# Side-chain edits in a minibinder against a Pseudoalteromonas methyltransferase

The binder covered a largely helical surface on a predicted methylated DNA-protein cysteine methyltransferase from Pseudoalteromonas. There, aromatic and aliphatic side chains lay among glutamine, threonine and serine residues, bordered by loops and the end of the target chain.

Target sequence: MVLQKNARDIEFKKQQIWTVVSAIPYGCVASYGQIATMAGLPNYARFVGSCLKNLPKDTLLPWHRIINSQGKISFPLDSARFFRQKELLEKEHVLVSNGRVSLKKYQWNV

Starting sequence of the 77-residue binder: NSGRKSRAEFRAMFLRLKRAFMKWARRNKSRAEAERAERELDRFMRDLEGSGLSDDEFAARFFRFMIRFLIERRARP

Backbone model:
Amino acid sequence: MVLQKNARDIEFKKQQIWTVVSAIPYGCVASYGQIATMAGLPNYARFVGSCLKNLPKDTLLPWHRIINSQGKISFPLDSARFFRQKELLEKEHVLVSNGRVSLKKYQWNV
Amino acid sequence: NSGRKSRAEFRAMFLRLKRAFMKWARRNKSRAEAERAERELDRFMRDLEGSGLSDDEFAARFFRFMIRFLIERRARP
């Protein structure tokens, strides 16, 4: 009962986050903190990151549009996920330089 | 706080997401397309709020529709 409630609460928060992620437009990026705040979950930026780790590889969610507050791709530079995110961003004409994206140019202005 | 949303909290989230989407759509879609999307969002939320669904069914339908609507309308310029 209490354990079921906690599991439902976690799943509910994930759905809030996925709904906001779905709203990030083509050619824009958003920080983890920005996603959390817009989902009504201020201070849950690390939880957003945790939710992204377990997405299936064929997901339709635009996870590639999410970067950290400094404009960096959070995956290690030599990782497959780093290269995949860079590739997807570049297809949307978002320039990636030294693992960074210009927040001034590309951050989702909500 | 259980993390569950009241109906008022769902409406607040809807309005935040609609506002953000419409700001983008007015800049990136034709006026007719943006107005159609706005009417579809408003009809969905009106129908959902009037549906008489249980809290769990309400939440499930809200998330499913909104995620699908937003993914489908993440348009290229």

Binder helix 1 ran from target F12 toward M38 and W108, while helix 3 ran from the same F12 past target T19 and S22 toward Y26. Every structure here, and every gain, loss or tie in binding, was computed rather than measured. Each step edited the best design so far, called the baseline, and only improvements were carried forward.

Step 1. R16->W/A20->V changed two residues in helix 1, where R16 had hydrogen-bonded to the backbone of target M38 and A20 had rested against target W108. With this pair, the binder was expected to bind far less tightly. The tryptophan met target V20 and M38 without the hydrogen bond, and the valine stayed against W108. Binder L17 lost target V20, and binder K23 lost its bond to the backbone of target N109. Added bulk may have displaced the helix, though this step could not separate the two edits.

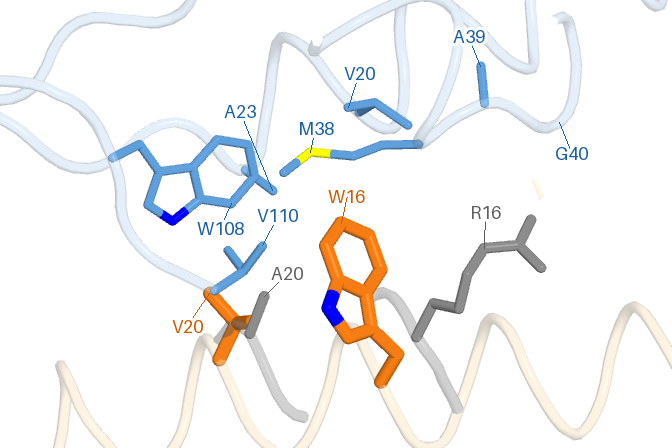
R16->W/A20->V near target V20, M38 and W108, with old side chains in gray, new ones in orange and target residues in blue. Dashes in these pictures mark polar contacts in a single prediction; some don't hold up in repeat predictions, and the text doesn't count them.

Step 2. M13->L replaced a helix 1 methionine that lay against target Q16 and T19. Predicted affinity improved over the baseline, and the edit was kept. The leucine only grazed target V20, M38 and A39, while binder R16 settled against M38. Since the leucine made so little contact, the benefit may have come from removing a long side chain that fitted awkwardly beside two polar residues.

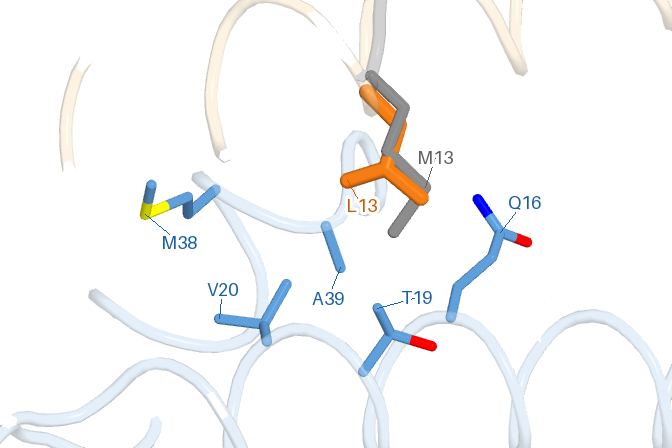
M13->L with target Q16, T19, V20, M38 and A39.

Step 3. I71->L altered a helix 3 residue nestled against target S22, L60 and L61. Judged against the baseline, the edit conferred essentially no change in predicted binding, so I71 stayed. The leucine retained S22 and L61 but not L60, and binder R74 lost a hydrogen bond to the backbone of target A23. This patch apparently accepted either branching pattern in a hydrophobic side chain of this size.

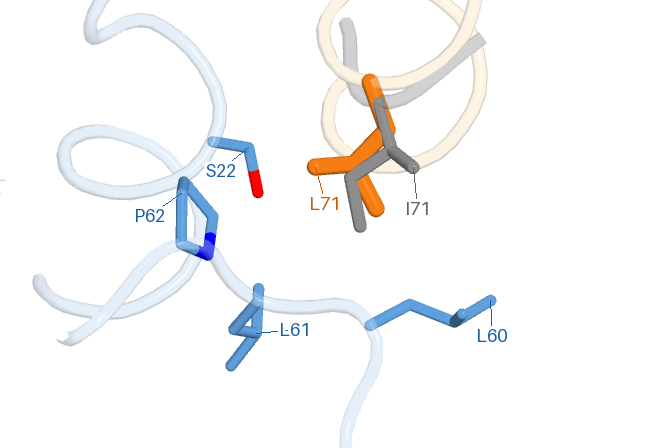
I71->L beside target S22, L60, L61 and P62.

Step 4. A20->I replaced the helix 1 alanine that faced target W108. With this edit, the binder was expected to bind much less tightly. The isoleucine touched target W108 and V110, but binder K23 again lost its bond to the backbone of target N109. Both designs with a larger, beta-branched residue here had fared badly, suggesting that the helix needed a small side chain to approach the target closely.

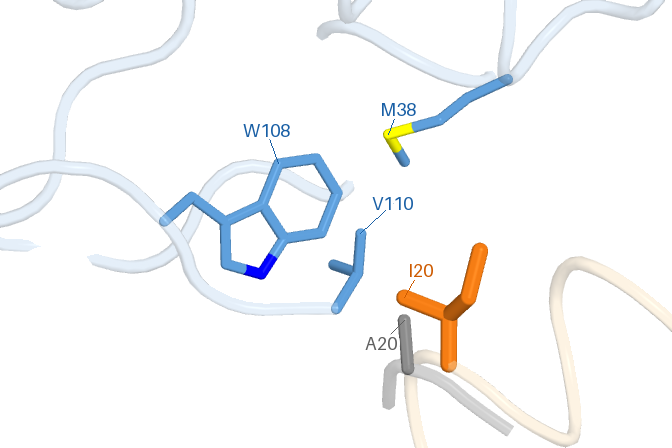
A20->I with target M38, W108 and V110.

Step 5. I67->Q put a polar side chain in helix 3, where isoleucine had leaned on target W18 and T19. Computed affinity rose above the baseline, and Q67 was carried forward with L13. The glutamine preserved both contacts and added hydrogen bonds to target Q15 and T19. Its methylene groups probably supplied the packing while its amide satisfied polar groups that a hydrocarbon could only cover.

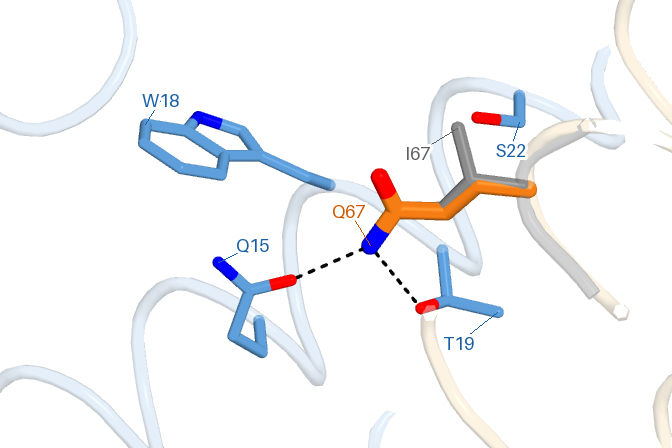
I67->Q among target Q15, W18, T19 and S22.

Step 6. S2->H/A75->V edited both ends of the binder. S2, in the opening loop, had brushed target K5, and A75, in helix 3, had brushed target Y26 and R65. Against the baseline, the pair made no appreciable difference to modelled binding and was dropped. The histidine lay against target K5, and the valine only skimmed Y26. Both positions seemed too peripheral for these edits to matter.

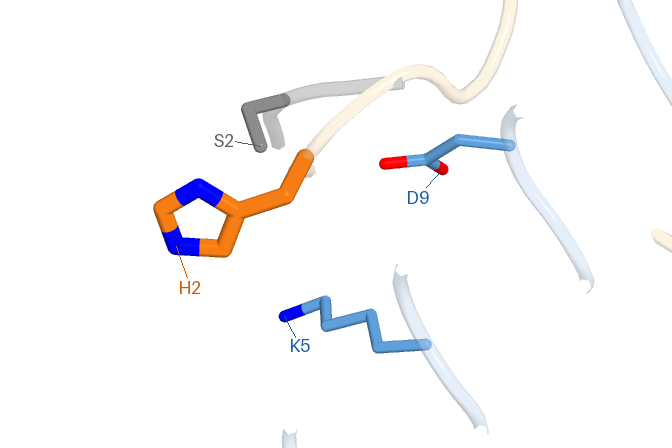
S2->H near target K5 and D9.

Step 7. F63->M/Q67->V changed two helix 3 residues. F63 had covered target F12, Q15 and Q16, while Q67 had bonded to target Q15 and T19 and touched W18. With these edits, the binder was expected to bind less tightly. The methionine contacted target Q15 and W18, and the valine T19 and S22. New contacts from binder S6, F10 and L17 did not compensate. Losing the glutamine's hydrogen bonds was a plausible cause, but so was losing the aromatic ring.

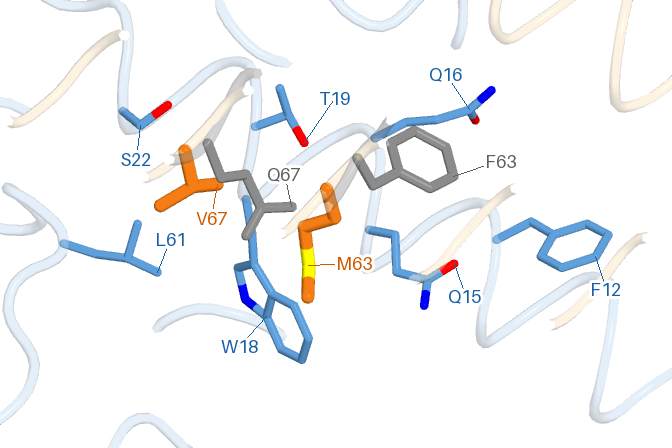
F63->M/Q67->V with target F12, Q15, Q16, W18, T19 and S22.

Step 8. K5->L replaced a lysine in the binder's opening loop that rested on target Q16. Predicted affinity stayed about level with the baseline, and the lysine was retained. The leucine reached target F12 as well as Q16, and the backbone of binder G3 bonded to target K13. Binder R4 also met F12 but came near the like charge of target R8, which may have offset the added contacts.

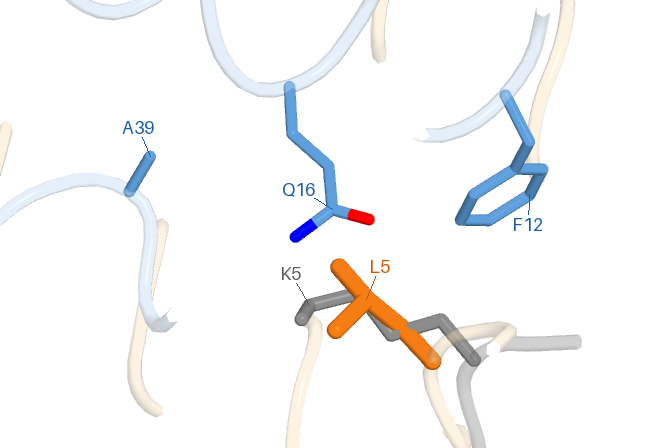
Binder K5->L beside target F12, Q16 and A39.

Step 9. Q67->W exchanged the glutamine that sat on target W18 and bonded to Q15 and T19. Judged against the baseline, the edit greatly diminished predicted binding. The tryptophan kept only the W18 contact. Farther along helix 3, binder I71 lost target L60, and binder R74 lost its backbone bond with target Y26. The large ring probably both sacrificed the polar pairing and disturbed the seating of the helix.

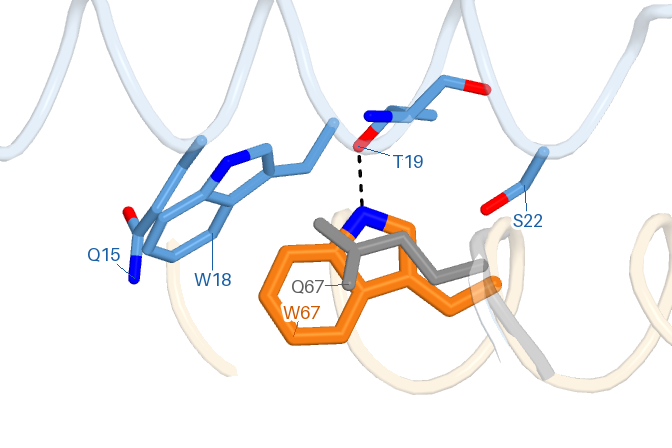
Q67->W with target Q15, W18, T19 and S22.

Step 10. A75->D placed a negative charge at the end of helix 3, where alanine had made glancing contact with target Y26 and R65. With it, the binder was expected to bind about as tightly, and the baseline stood. The aspartate likewise scarcely reached those residues and formed no salt bridge, perhaps because it was too short. Binder R74 traded a bond to the backbone of target A23 for one to that of S22.

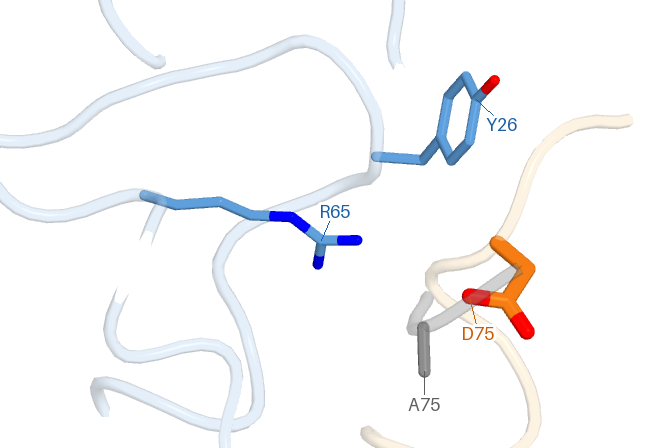
A75->D near target Y26 and R65, with the old binder superimposed on the new pose.

Step 11. A75->E put a longer acid in place of the same alanine, at the fringe of target Y26 and R65. Computed affinity showed no real departure from the baseline, so A75 remained. The glutamate formed a salt bridge with R65 but also approached target E92. Repulsion from that acid, or the modest worth of a salt bridge at an interface edge, could explain the tie.

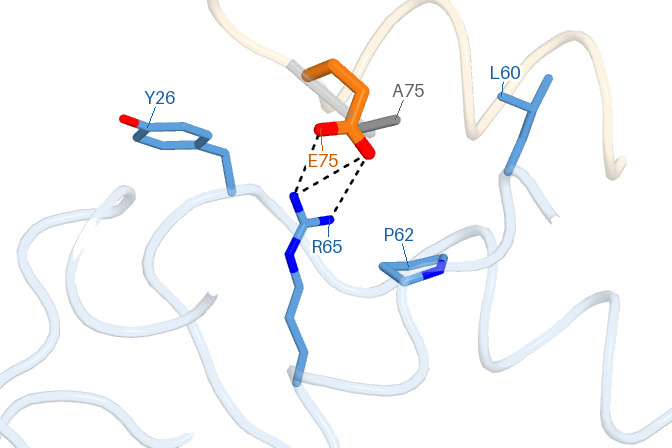
A75->E with target Y26, L60, P62 and R65.

Step 12. S2->N changed the loop serine that lightly touched target K5. Relative to the baseline, the edit left predicted binding much the same and was not kept. The asparagine made fuller contact with that lysine, while binder R4 drew near target R8, another positive charge. Contact so close to a presumably mobile chain end may have been worth little.

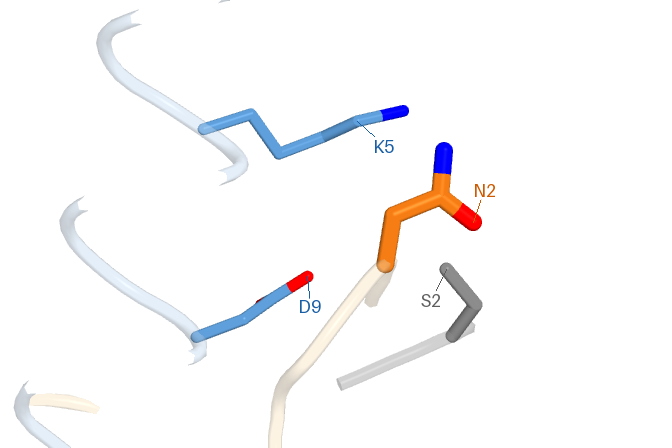
S2->N beside target K5 and D9.

Step 13. R74->Q/A75->V edited the end of helix 3. R74 had lain against target A23 and P25 and bonded to the A23 backbone, while its own backbone bonded to target R65 and the Y26 backbone. A75 had only grazed those last two. With this pair, the binder was expected to bind about as tightly, and neither edit was kept. The glutamine reproduced the arginine's contacts, and the valine skimmed Y26. The positive charge at position 74 therefore appeared dispensable.

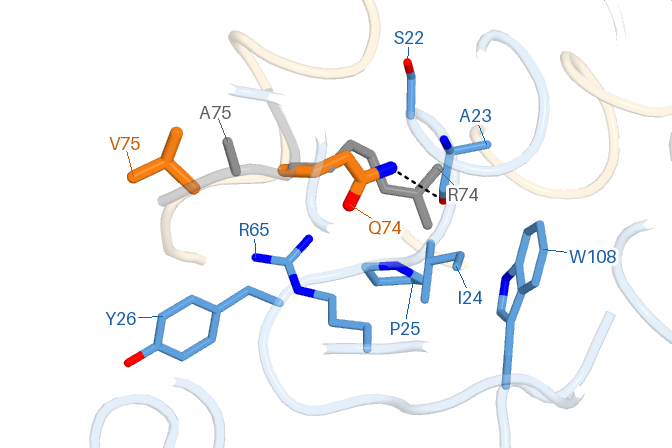
R74->Q/A75->V with target A23, P25, Y26 and R65.

Step 14. R74->N/R76->S replaced the same arginine, held against target A23, P25, Y26 and R65, and a loop arginine that just reached target Y26. Predicted affinity improved on the baseline, and both edits were carried forward. The asparagine bonded to the backbones of both target S22 and A23, lay against I24 and P25, and kept the main-chain bonds to Y26 and R65. The serine hardly touched Y26. A short amide may have suited this stretch of target backbone, although neither edit was tested alone.

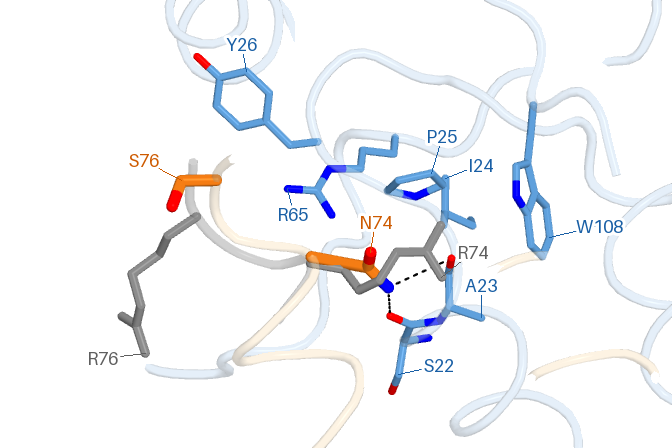
R74->N/R76->S with target S22, A23, I24, P25, Y26 and R65.

Step 15. R16->Y replaced the helix 1 arginine that rested on target M38 and bonded to its backbone. Judged against the baseline, the edit conferred no clear change in modelled binding, so R16 stayed. The tyrosine contacted target M38 and V110 without that bond. Binder L17 and A20 lost some packing, while binder K5 and Q67 gained hydrogen bonds, so the changes may have cancelled. Tolerance of a ring here also hinted that A20->V was the costlier edit in step 1.

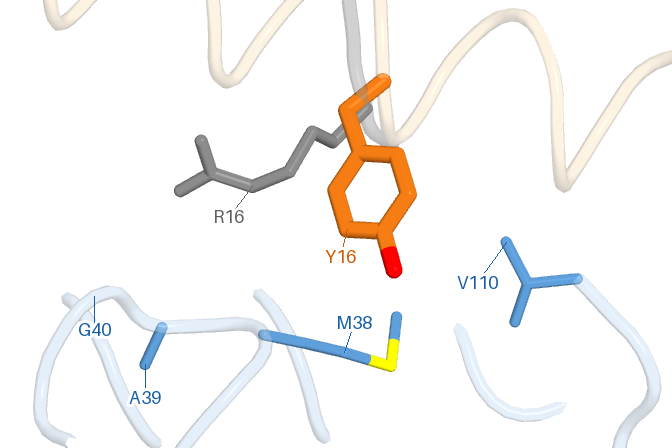
R16->Y near target M38, A39, G40 and V110.

Step 16. L13->T altered the helix 1 leucine that lay loosely by target V20, M38 and A39. Computed affinity remained close to the baseline, and L13 was retained. The threonine had no lasting target contact, though binder D56 gained a salt bridge with target R8. This fitted the idea that step 2 owed more to removing methionine than to adding leucine.

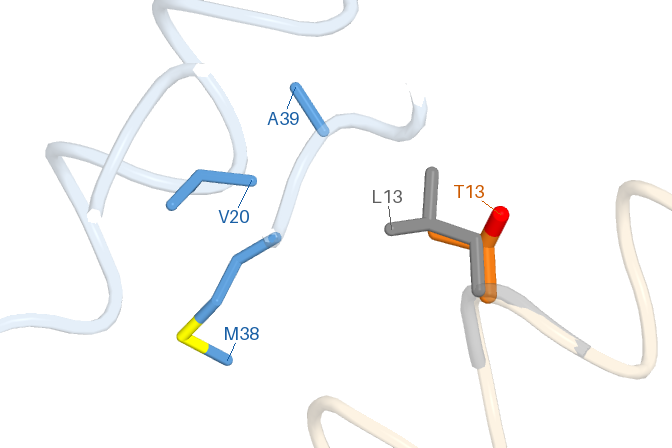
L13->T with target V20, M38 and A39.

Step 17. A59->W enlarged a helix 3 residue that had only brushed target F12. With this edit, the binder was expected to bind roughly as tightly, so A59 stayed. The tryptophan lay against F12, and binder D56 again paired with target R8. The contacts did not explain why these additions brought no gain.

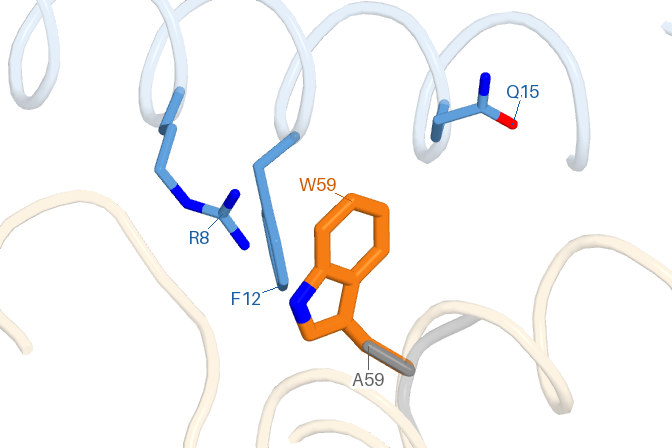
A59->W beside target R8, F12 and Q15.

Step 18. S2->E replaced the loop serine, which in this baseline had no persistent contact with the target. Against the baseline, the edit made no evident difference to predicted binding and was not kept. The glutamate found no stable partner either, and probably remained in solvent.

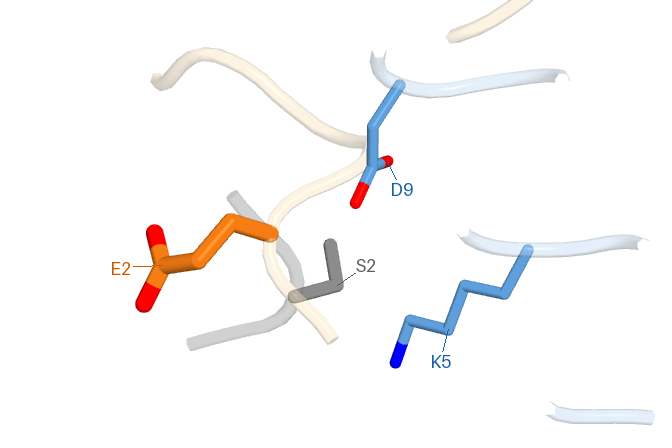
S2->E with target K5 and D9.

The best design overall came from step 14 and carried M13->L/I67->Q/R74->N/R76->S. It was predicted to bind far better than the start, and its interface was modelled with confidence.

Final sequence: NSGRKSRAEFRALFLRLKRAFMKWARRNKSRAEAERAERELDRFMRDLEGSGLSDDEFAARFFRFMQRFLIERNASP

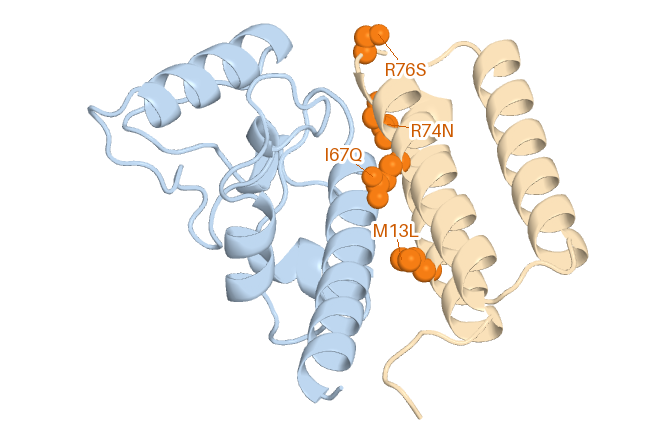
The whole final complex, with the target in pale blue, the binder in pale orange and side chains that differ from the start as orange spheres.

For this target, the predictions favored hydrophobic packing interspersed with well-placed amides. In helix 1, binder F10 covered target F12, L17 met target V20 and M38, and W24 lay on target P25 and Y26. In helix 3, binder F63 covered target F12, Q15 and Q16, L70 met target S22 and A23, and I71 reached target L60 and L61. Most of these were never edited, so their importance was inferred from contacts alone. The favored polar residues were glutamine at binder position 67, bonding to target Q15 and T19, and asparagine at 74, bonding to the target backbone and tested only alongside serine at 76.

The predictions also favored keeping alanine at binder position 20, opposite target W108, and having leucine or threonine rather than methionine at 13. They argued against branched bulk at 20 and against a hydrophobic replacement for the glutamine at 67, especially tryptophan. Extra contacts or charges at binder positions 2, 5, 59 and 75 brought no predicted benefit.